# Minibinder design against a DUF5615 domain-containing protein

The target was a DUF5615 domain-containing protein from Actinomycetota.

Target sequence: MKLALDHHYSRRIAEQLRELGHDVVAAVEVGWETMEDTDVLDRCRDEGRALLTNNVADFALIARRWQESGQEHLGIVFTSDSSMPRTMDTIGRYVEVLDDLMSQYPGRLAFAGRVHWLNG

Starting binder sequence: SMSLRERMEEAARELGISPEEAIRLFRRFMRSIGADIENFEEFLEENLEVFVEMLEYAAESGKLEEIRREIQ

Modelled complex:
């Protein structure tokens, strides 16, 4: 899969995953931090990317609306701060867990329509 | 400040449902959007903050009835 990290995640995660050979961008690297949530998900679909986000409420509702209208996203990966804290000390954990996930689903469409929860 | 359990109980009270019903709705909603949660009880324990935030969102937005209709 290809992955986009929303603006709440460190660009260092994306950089390290790219060093491991994965196609990853962070929203802070590509200027998405001011986009509306629906536009973020549209852009991810247009670029062939799953989305990593901790904004569960907003994106879960967007995912439901897409399902109702017959649209399909290319995957949403959720985290919460209780399960996967976002600190300098956890960048390596994020890289480890995401490397494993992306290695299991290398195909562009392998994660389409799926919602997944990262657990640390 | 309020604990996650206290926030959950307050949001459920505002919606007029029991915490047990709120949990059942949350499970059904997550399934309806394509979340495949193998062990829901373990998931809930690890992600209680997510559940509480979703419940608070429903209480604030008034969308509980819409959610019930959509996830039968």
């Amino acid at each position: 899969m290809k992955l986009a990290l929303d603006h709440h995640y460190s660009r260092r995660i994306a950089e390290q995953l790219r060093e491991l050979g994965h196609d990853v961008v962070a929203a802070v690297e590509v200027g998405w931090e001011t986009m509306e949530d629906t536009d973020v998900l549209d852009r991810c679909r247009d670029e062939g990317r799953a989305l990593l986000t901790n904004n569960v409420a907003d994106f879960a509702l967007i995912a439901r609306r897409w399902q109702e209208s017959g649209q399909e996203h290319l995957g949403i990966v959720f985290t919460s701060d209780s399960s996967m804290p976002r600190t300098m000390d956890t960048i390596g954990r994020y890289v480890e867990v995401l490397d494993d996930l992306m290695s299991q689903y290398p195909g562009r469409l392998a994660f389409a329509g799926r919602v997944h929860w990262l657990n640390g | 400040s309020m604990s996650l359990r206290e926030r959950m109980e307050e949001a459920a009270r505002e919606l007029g449902i029991s915490p047990e019903e709120a949990i059942r709705l949350f499970r059904r909603f997550m399934r309806s959007i394509g979340a495949d949660i193998e062990n829901f009880e373990e998931f809930l324990e690890e992600n209680l903050e997510v559940f509480v935030e979703m419940l608070e969102y429903a209480a604030e937005s008034g969308k509980l009835e819409e959610i019930r209709r959509e996830i039968q």

Every structure and effect reported here was computed by structure prediction, and none was measured.

(1) The first variant made two substitutions in the starting binder, F29R and E49W. F29, in helix 2, lay against target A60, L61 and R64, while E49, in helix 4, grazed target S82. The variant ranked lower, so the start remained the working design. No reliable binding pose emerged, possibly because arginine put a positive charge beside target R64 and suited the nonpolar patch poorly.

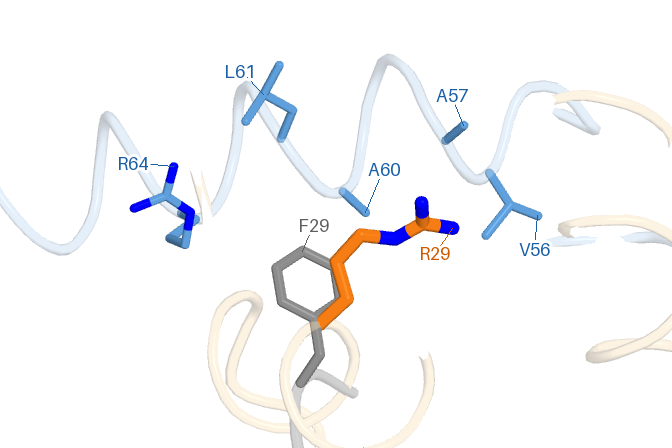
F29R near target V56, A57, A60, L61 and R64, with the old side chain gray, the new one orange and target residues blue. Here and below, any dashes link polar atoms that lie close in one sampled model; the text follows the consensus of the predictions, so the two can differ.

(2) V50A shortened a helix 4 side chain that had rested on target V56 and W117. It scored far above the start and became the working design. A50 met target V56 and A57. Binder E42 and E46 reached target W117 as binder M30 left it, and E46 hydrogen-bonded to target S83. The smaller residue may have let helix 3 settle closer to the target.

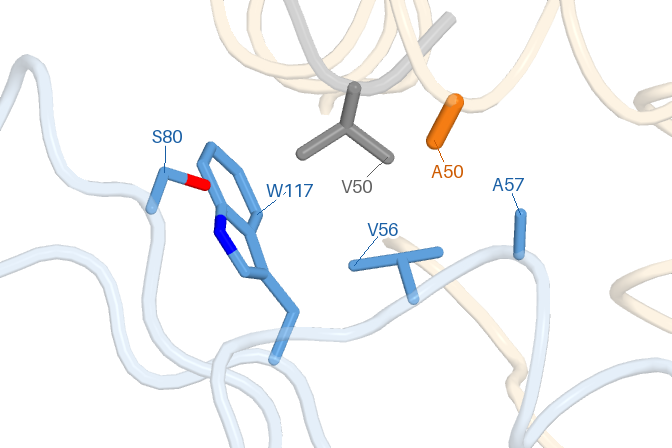
V50A beside target V56, A57, S80 and W117.

(3) F29N replaced the ring lying on target A60, L61 and R64, and E46L replaced the helix 3 glutamate that contacted target S83 and W117. The pair was predicted to be very damaging and was dropped. The binder could not be placed with confidence. Asparagine offers little nonpolar surface and a leucine side chain cannot hydrogen-bond, so either could have been responsible.

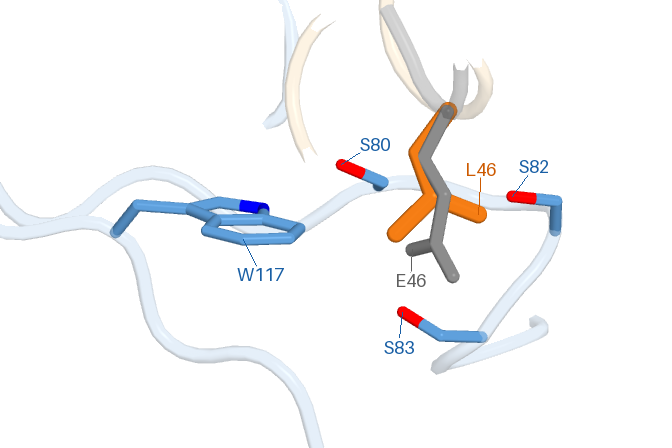
E46L overlaid on the earlier pose, with target S80, S82, S83 and W117.

(4) S32Q was paired with E46N. S32, in helix 2, had a backbone hydrogen bond to target Q67, and E46 engaged target S83 and W117. This variant ranked far lower and was not kept. Its pose was uncertain. Asparagine may have been too short to preserve the glutamate's contacts, though its effect was not separated from that of S32Q.

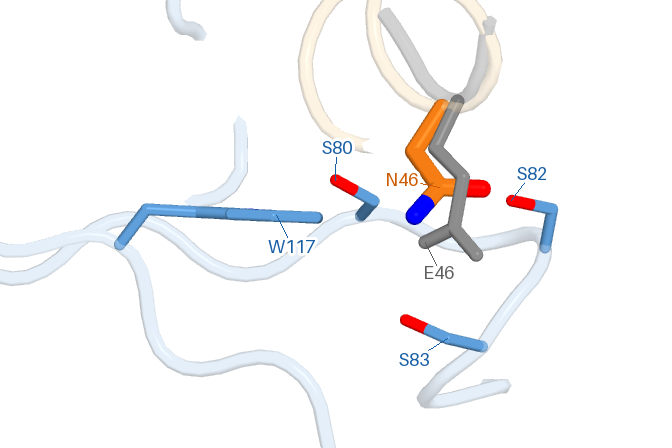
E46N overlaid on the earlier pose, near target S80, S82, S83 and W117.

(5) E42L and E70N removed two acidic side chains. E42, in helix 3, touched target W117. E70, in helix 5, made a salt bridge and a backbone hydrogen bond with target R64, close to the like charge of target E68. The substitutions were expected to hurt and were set aside. L42 found no lasting contact, N70 touched target R64 and hydrogen-bonded to E68, and binder N47 lost its bond to target S80. The new bond apparently did not repay the losses.

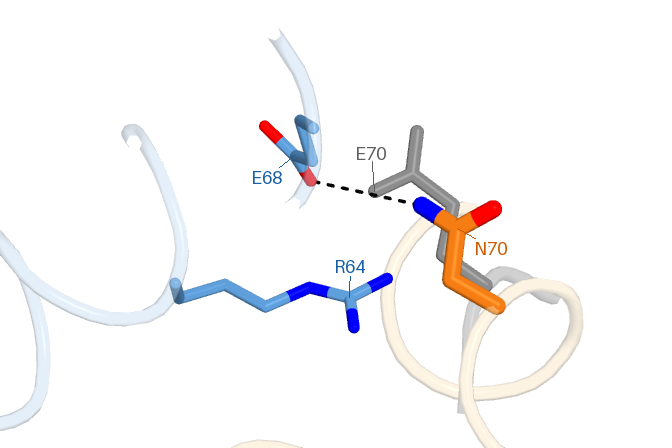
E70N with target R64 and E68.

(6) N47T altered a loop residue hydrogen-bonded to target S80, and E70W replaced the salt-bridge partner of target R64. The variant scored below the working design, which was retained. T47 lay on target W117 and W70 on target R64 and E68, but binder E42 and E46 left target W117. Losing the hydrogen bonds to target S80 and S83 may also have offset the added packing.

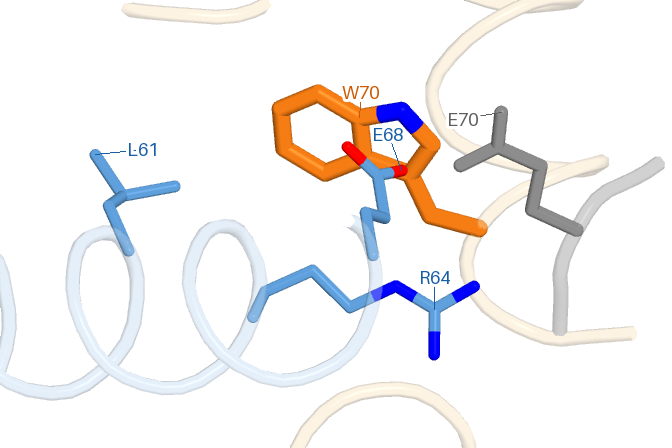
E70W beside target L61, R64 and E68.

(7) A35Y enlarged a loop residue resting on target V115, while F43L removed a helix 3 ring from target W117. Together they ranked far lower and were discarded. No dependable pose was found. Tyrosine may have crowded the target strand, or leucine may have covered the tryptophan less well.

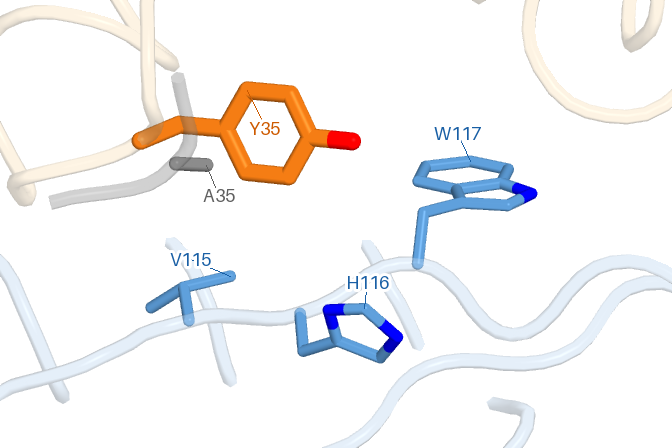
A35Y next to target V115, H116 and W117.

(8) This variant combined A50V, Y57F and K63T. In helix 4, A50 touched target V56 and A57, and Y57 touched target L61; K63, in helix 5, had no consistent partner. The set was predicted to be advantageous and was carried forward. V50 regained target W117, F57 spread over target A57, D58 and L61, and T63 met L61. Binder E66 formed a salt bridge with target R65, although hydrogen bonds to target V115 and S83 disappeared. Since alanine had earlier outranked valine at position 50, better coverage around target L61 may have driven the gain.

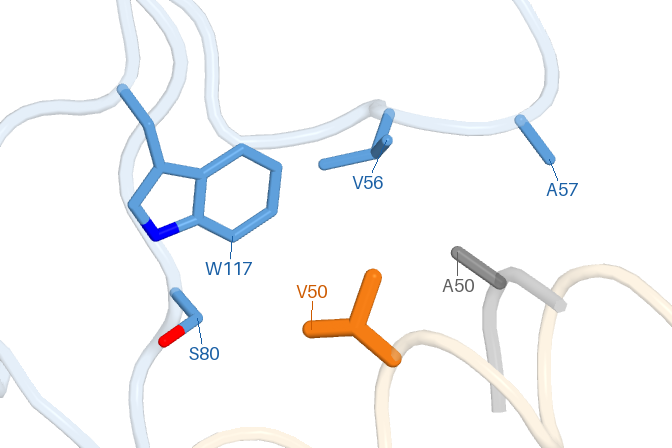
A50V among target V56, A57, S80 and W117.

(9) F29Q changed the residue covering target A60, L61 and R64, and N47W changed the one bonded to target S80. The result scored far below the working design and was dropped. Its placement was unresolved. Like the other polar replacements for F29, glutamine probably gave up useful packing, though none was tried alone and tryptophan may have been too bulky for the loop.

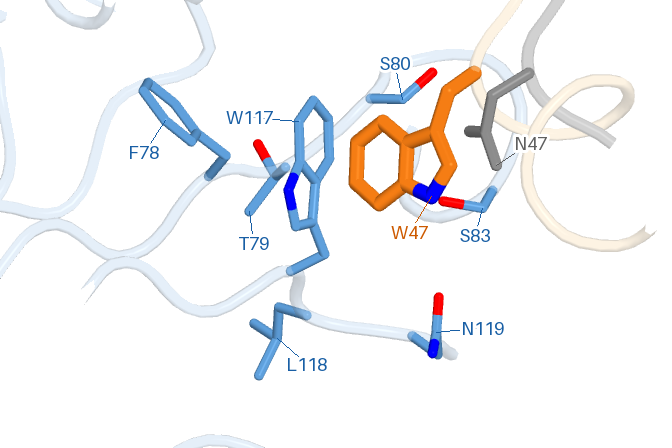
N47W with target F78, S80, S83, W117 and their neighbors.

(10) I33E came with E66L. I33, in helix 2, sat among target A60, A63, R64 and V115, while E66, in helix 5, touched target L61 and paired with R65. The substitutions were expected to hurt badly, and neither was kept. The prediction gave no trustworthy pose. Burying a charge in a largely nonpolar site was a likely cost, as was removing the salt bridge.

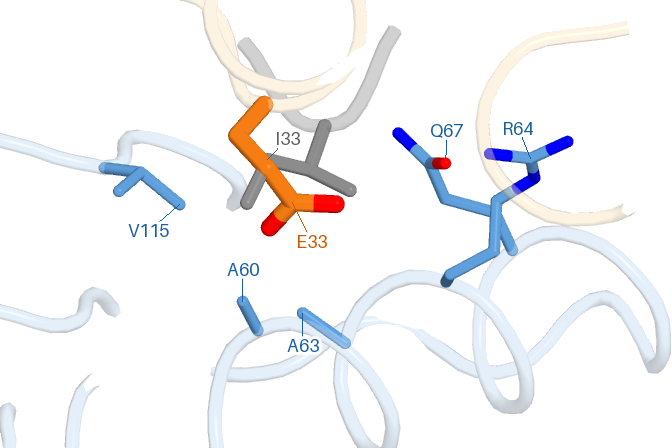
I33E overlaid on the earlier pose, among target A60, A63, R64, Q67 and V115.

(11) A35E and T63F replaced small residues lying on target V115 and L61, respectively. The variant ranked far lower, leaving the working design unchanged. Both contacts persisted and E35 also reached target W117, but binder R69 lost its backbone bond to target R64, and binder I71 left target R64 and E68. The larger side chains may have shifted the end of helix 5 away.

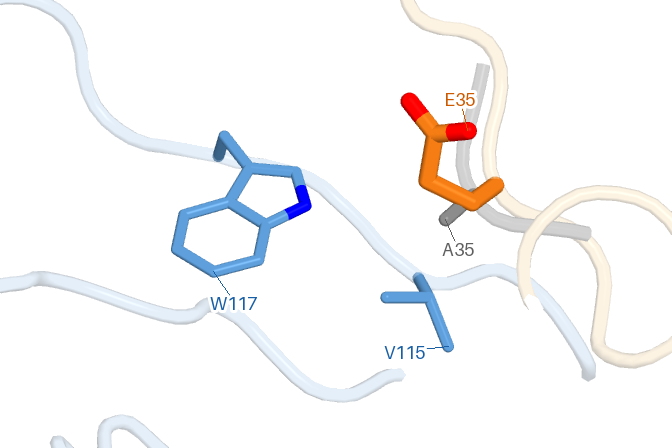
A35E beside target V115 and W117.

(12) I67Q and I71S made two helix 5 positions polar. I67 had only brushed target L61 and R64, whereas I71 lay against target R64, Q67 and E68. The pair was predicted to be highly damaging and was rejected. No convincing complex was modelled, which suggested that one or both isoleucines helped seat this helix against the target or the rest of the binder.

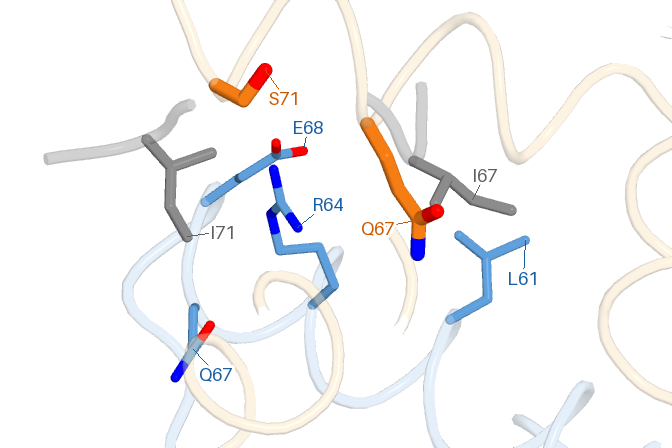
I71S and I67Q overlaid on the earlier pose, with target L61, R64, Q67 and E68.

(13) S32E and F57R introduced charges where S32 had hydrogen-bonded to target R64 and Q67 and F57 had covered target A57, D58 and L61. This scored far below the working design and was not adopted. E32 formed a salt bridge with target R64, and R57 with target D58, but binder R69 and I71 lost contacts. Exposed ion pairs were probably a poor exchange for the packing given up.

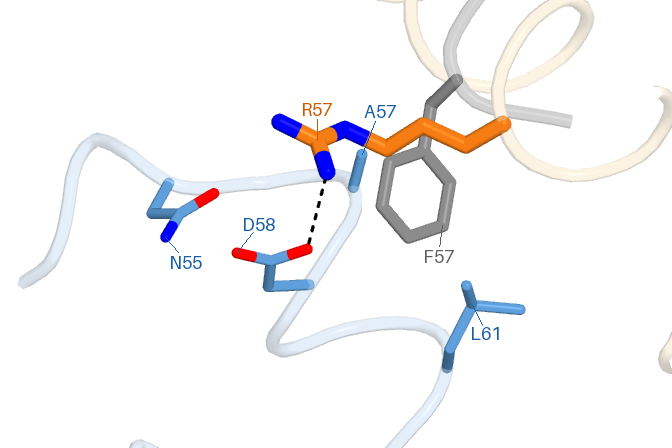
F57R near target N55, A57, D58 and L61.

(14) E49D was combined with E70Y. At this stage E49 had no stable contact and E70 only grazed target R64. The variant ranked higher and became the working design. D49 hydrogen-bonded to the backbone of target D81 and S82 and to the S82 side chain, while Y70 lay along target R64 and E68. Binder N47 gained a bond to target S83. The shorter acid seemed to fit the target loop, though tyrosine may have shared the credit.

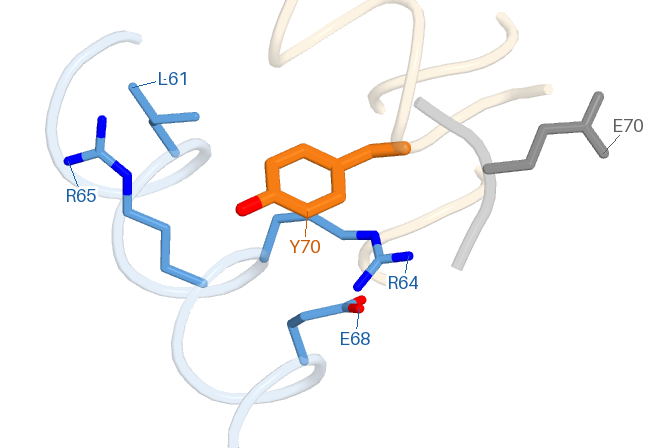
E70Y with target L61, R64, R65 and E68.

(15) E46V replaced a glutamate that by now only skimmed target S80, S82 and S83. It was predicted to be tolerated, ranking about level, and the working design kept E46. V46 rested on target S83. The position appeared to contribute little in this arrangement.

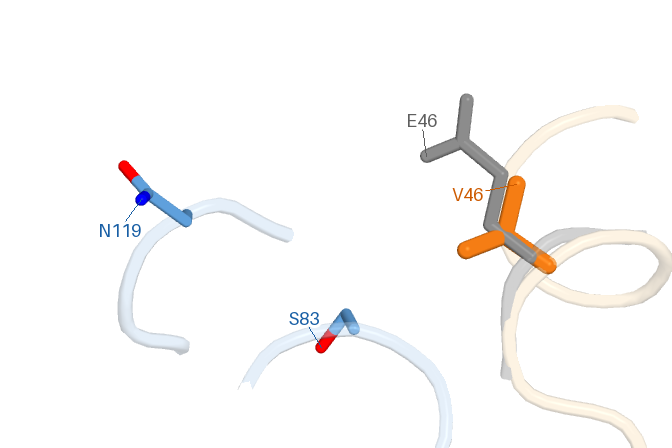
E46V beside target S83 and N119.

(16) L48P and S61T changed two helix 4 residues, neither in regular contact with the target. They were expected to help, and both were retained. P48 just reached target S82 and T61 still had no partner, so the contacts did not explain the gain. Proline at the start of the helix may have steadied binder N47 and D49 on either side.

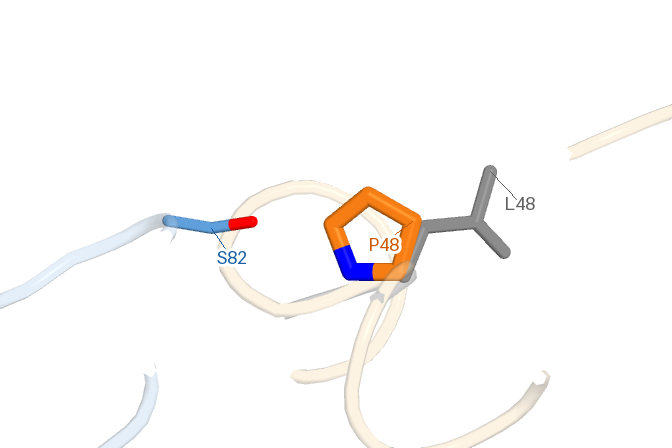
L48P near target S82.

(17) I33Y, D36T and D49V were made together. I33 lay on target A60 and R64, loop residue D36 brushed target V115, H116 and W117, and D49 bonded to target D81 and S82. The variant ranked far lower and was discarded. Its pose could not be established. Valine could not reproduce the aspartate's hydrogen bonds, and tyrosine may have overfilled the space at position 33.

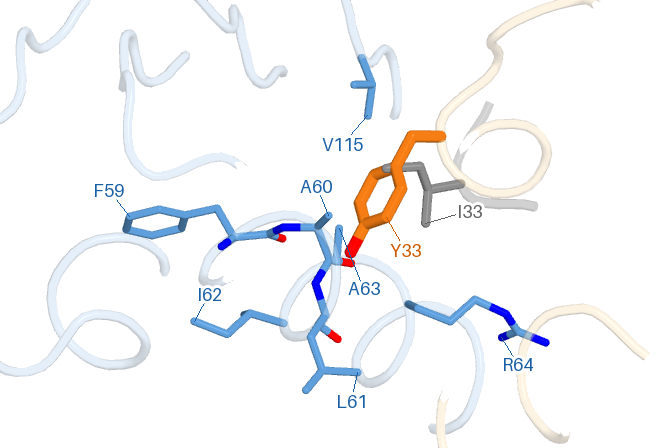
I33Y overlaid on the earlier pose, with target F59 through R64 and V115.

(18) D36I replaced the aspartate at the edge of target V115, H116 and W117, and M54F replaced a helix 4 methionine lying on target V56 and A57. The pair scored above the working design and was adopted. I36 made a backbone hydrogen bond to target W117, which binder A35 now also touched. F54 kept only target A57, while binder M30 gained target V56 and A60. The benefit may have come from this repacking around the two sites.

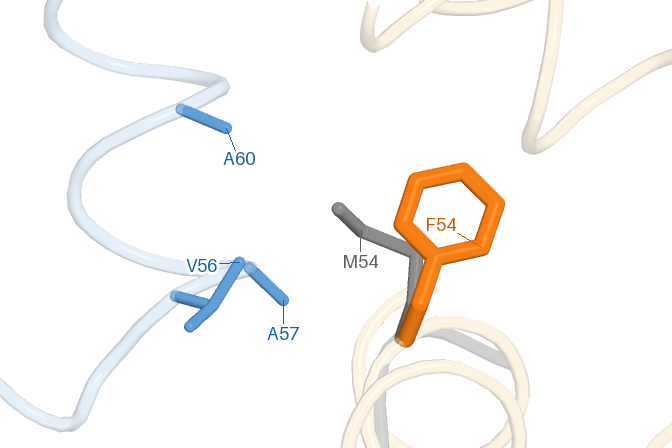
M54F beside target V56, A57 and A60.

Variant 18 was the best design overall and ranked far higher than the start. It carried D36I, L48P, E49D, M54F, Y57F, S61T, K63T and E70Y, and its interface was predicted with confidence.

Final binder sequence: SMSLRERMEEAARELGISPEEAIRLFRRFMRSIGAIIENFEEFLEENPDVFVEFLEFAAETGTLEEIRRYIQ

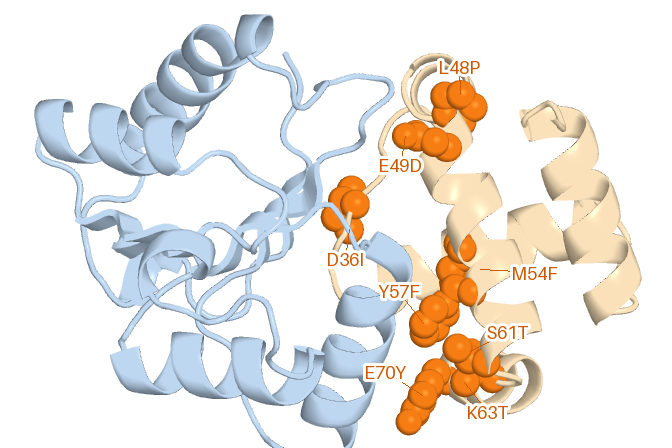
The final complex, with the target pale blue, the binder pale orange and side chains that differ from the start as orange spheres.

The predictions favored nonpolar coverage of the target helix from V56 to E68, supplied by binder F29, M30, I33, F54, F57 and Y70. Binder T63 added contact with target L61, and binder E66 offered an acid to target R65. The target strand bearing V115 and W117 suited a small residue at binder position 35, a backbone bond from I36, and hydrophobic packing from I37, F43 and V50. Position 50 depended on context, since alanine was strongly preferred in the starting design. The target loop from S80 to S83 favored short hydrogen-bonding side chains, binder N47 and D49.

The predictions disfavored variants with polar or charged residues at binder positions 29, 33, 57, 67 and 71, larger residues at 35, or replacements for N47, and new salt bridges did not make up for lost packing. Most substitutions were made in combination, so these preferences were firmer as a pattern than at any single position.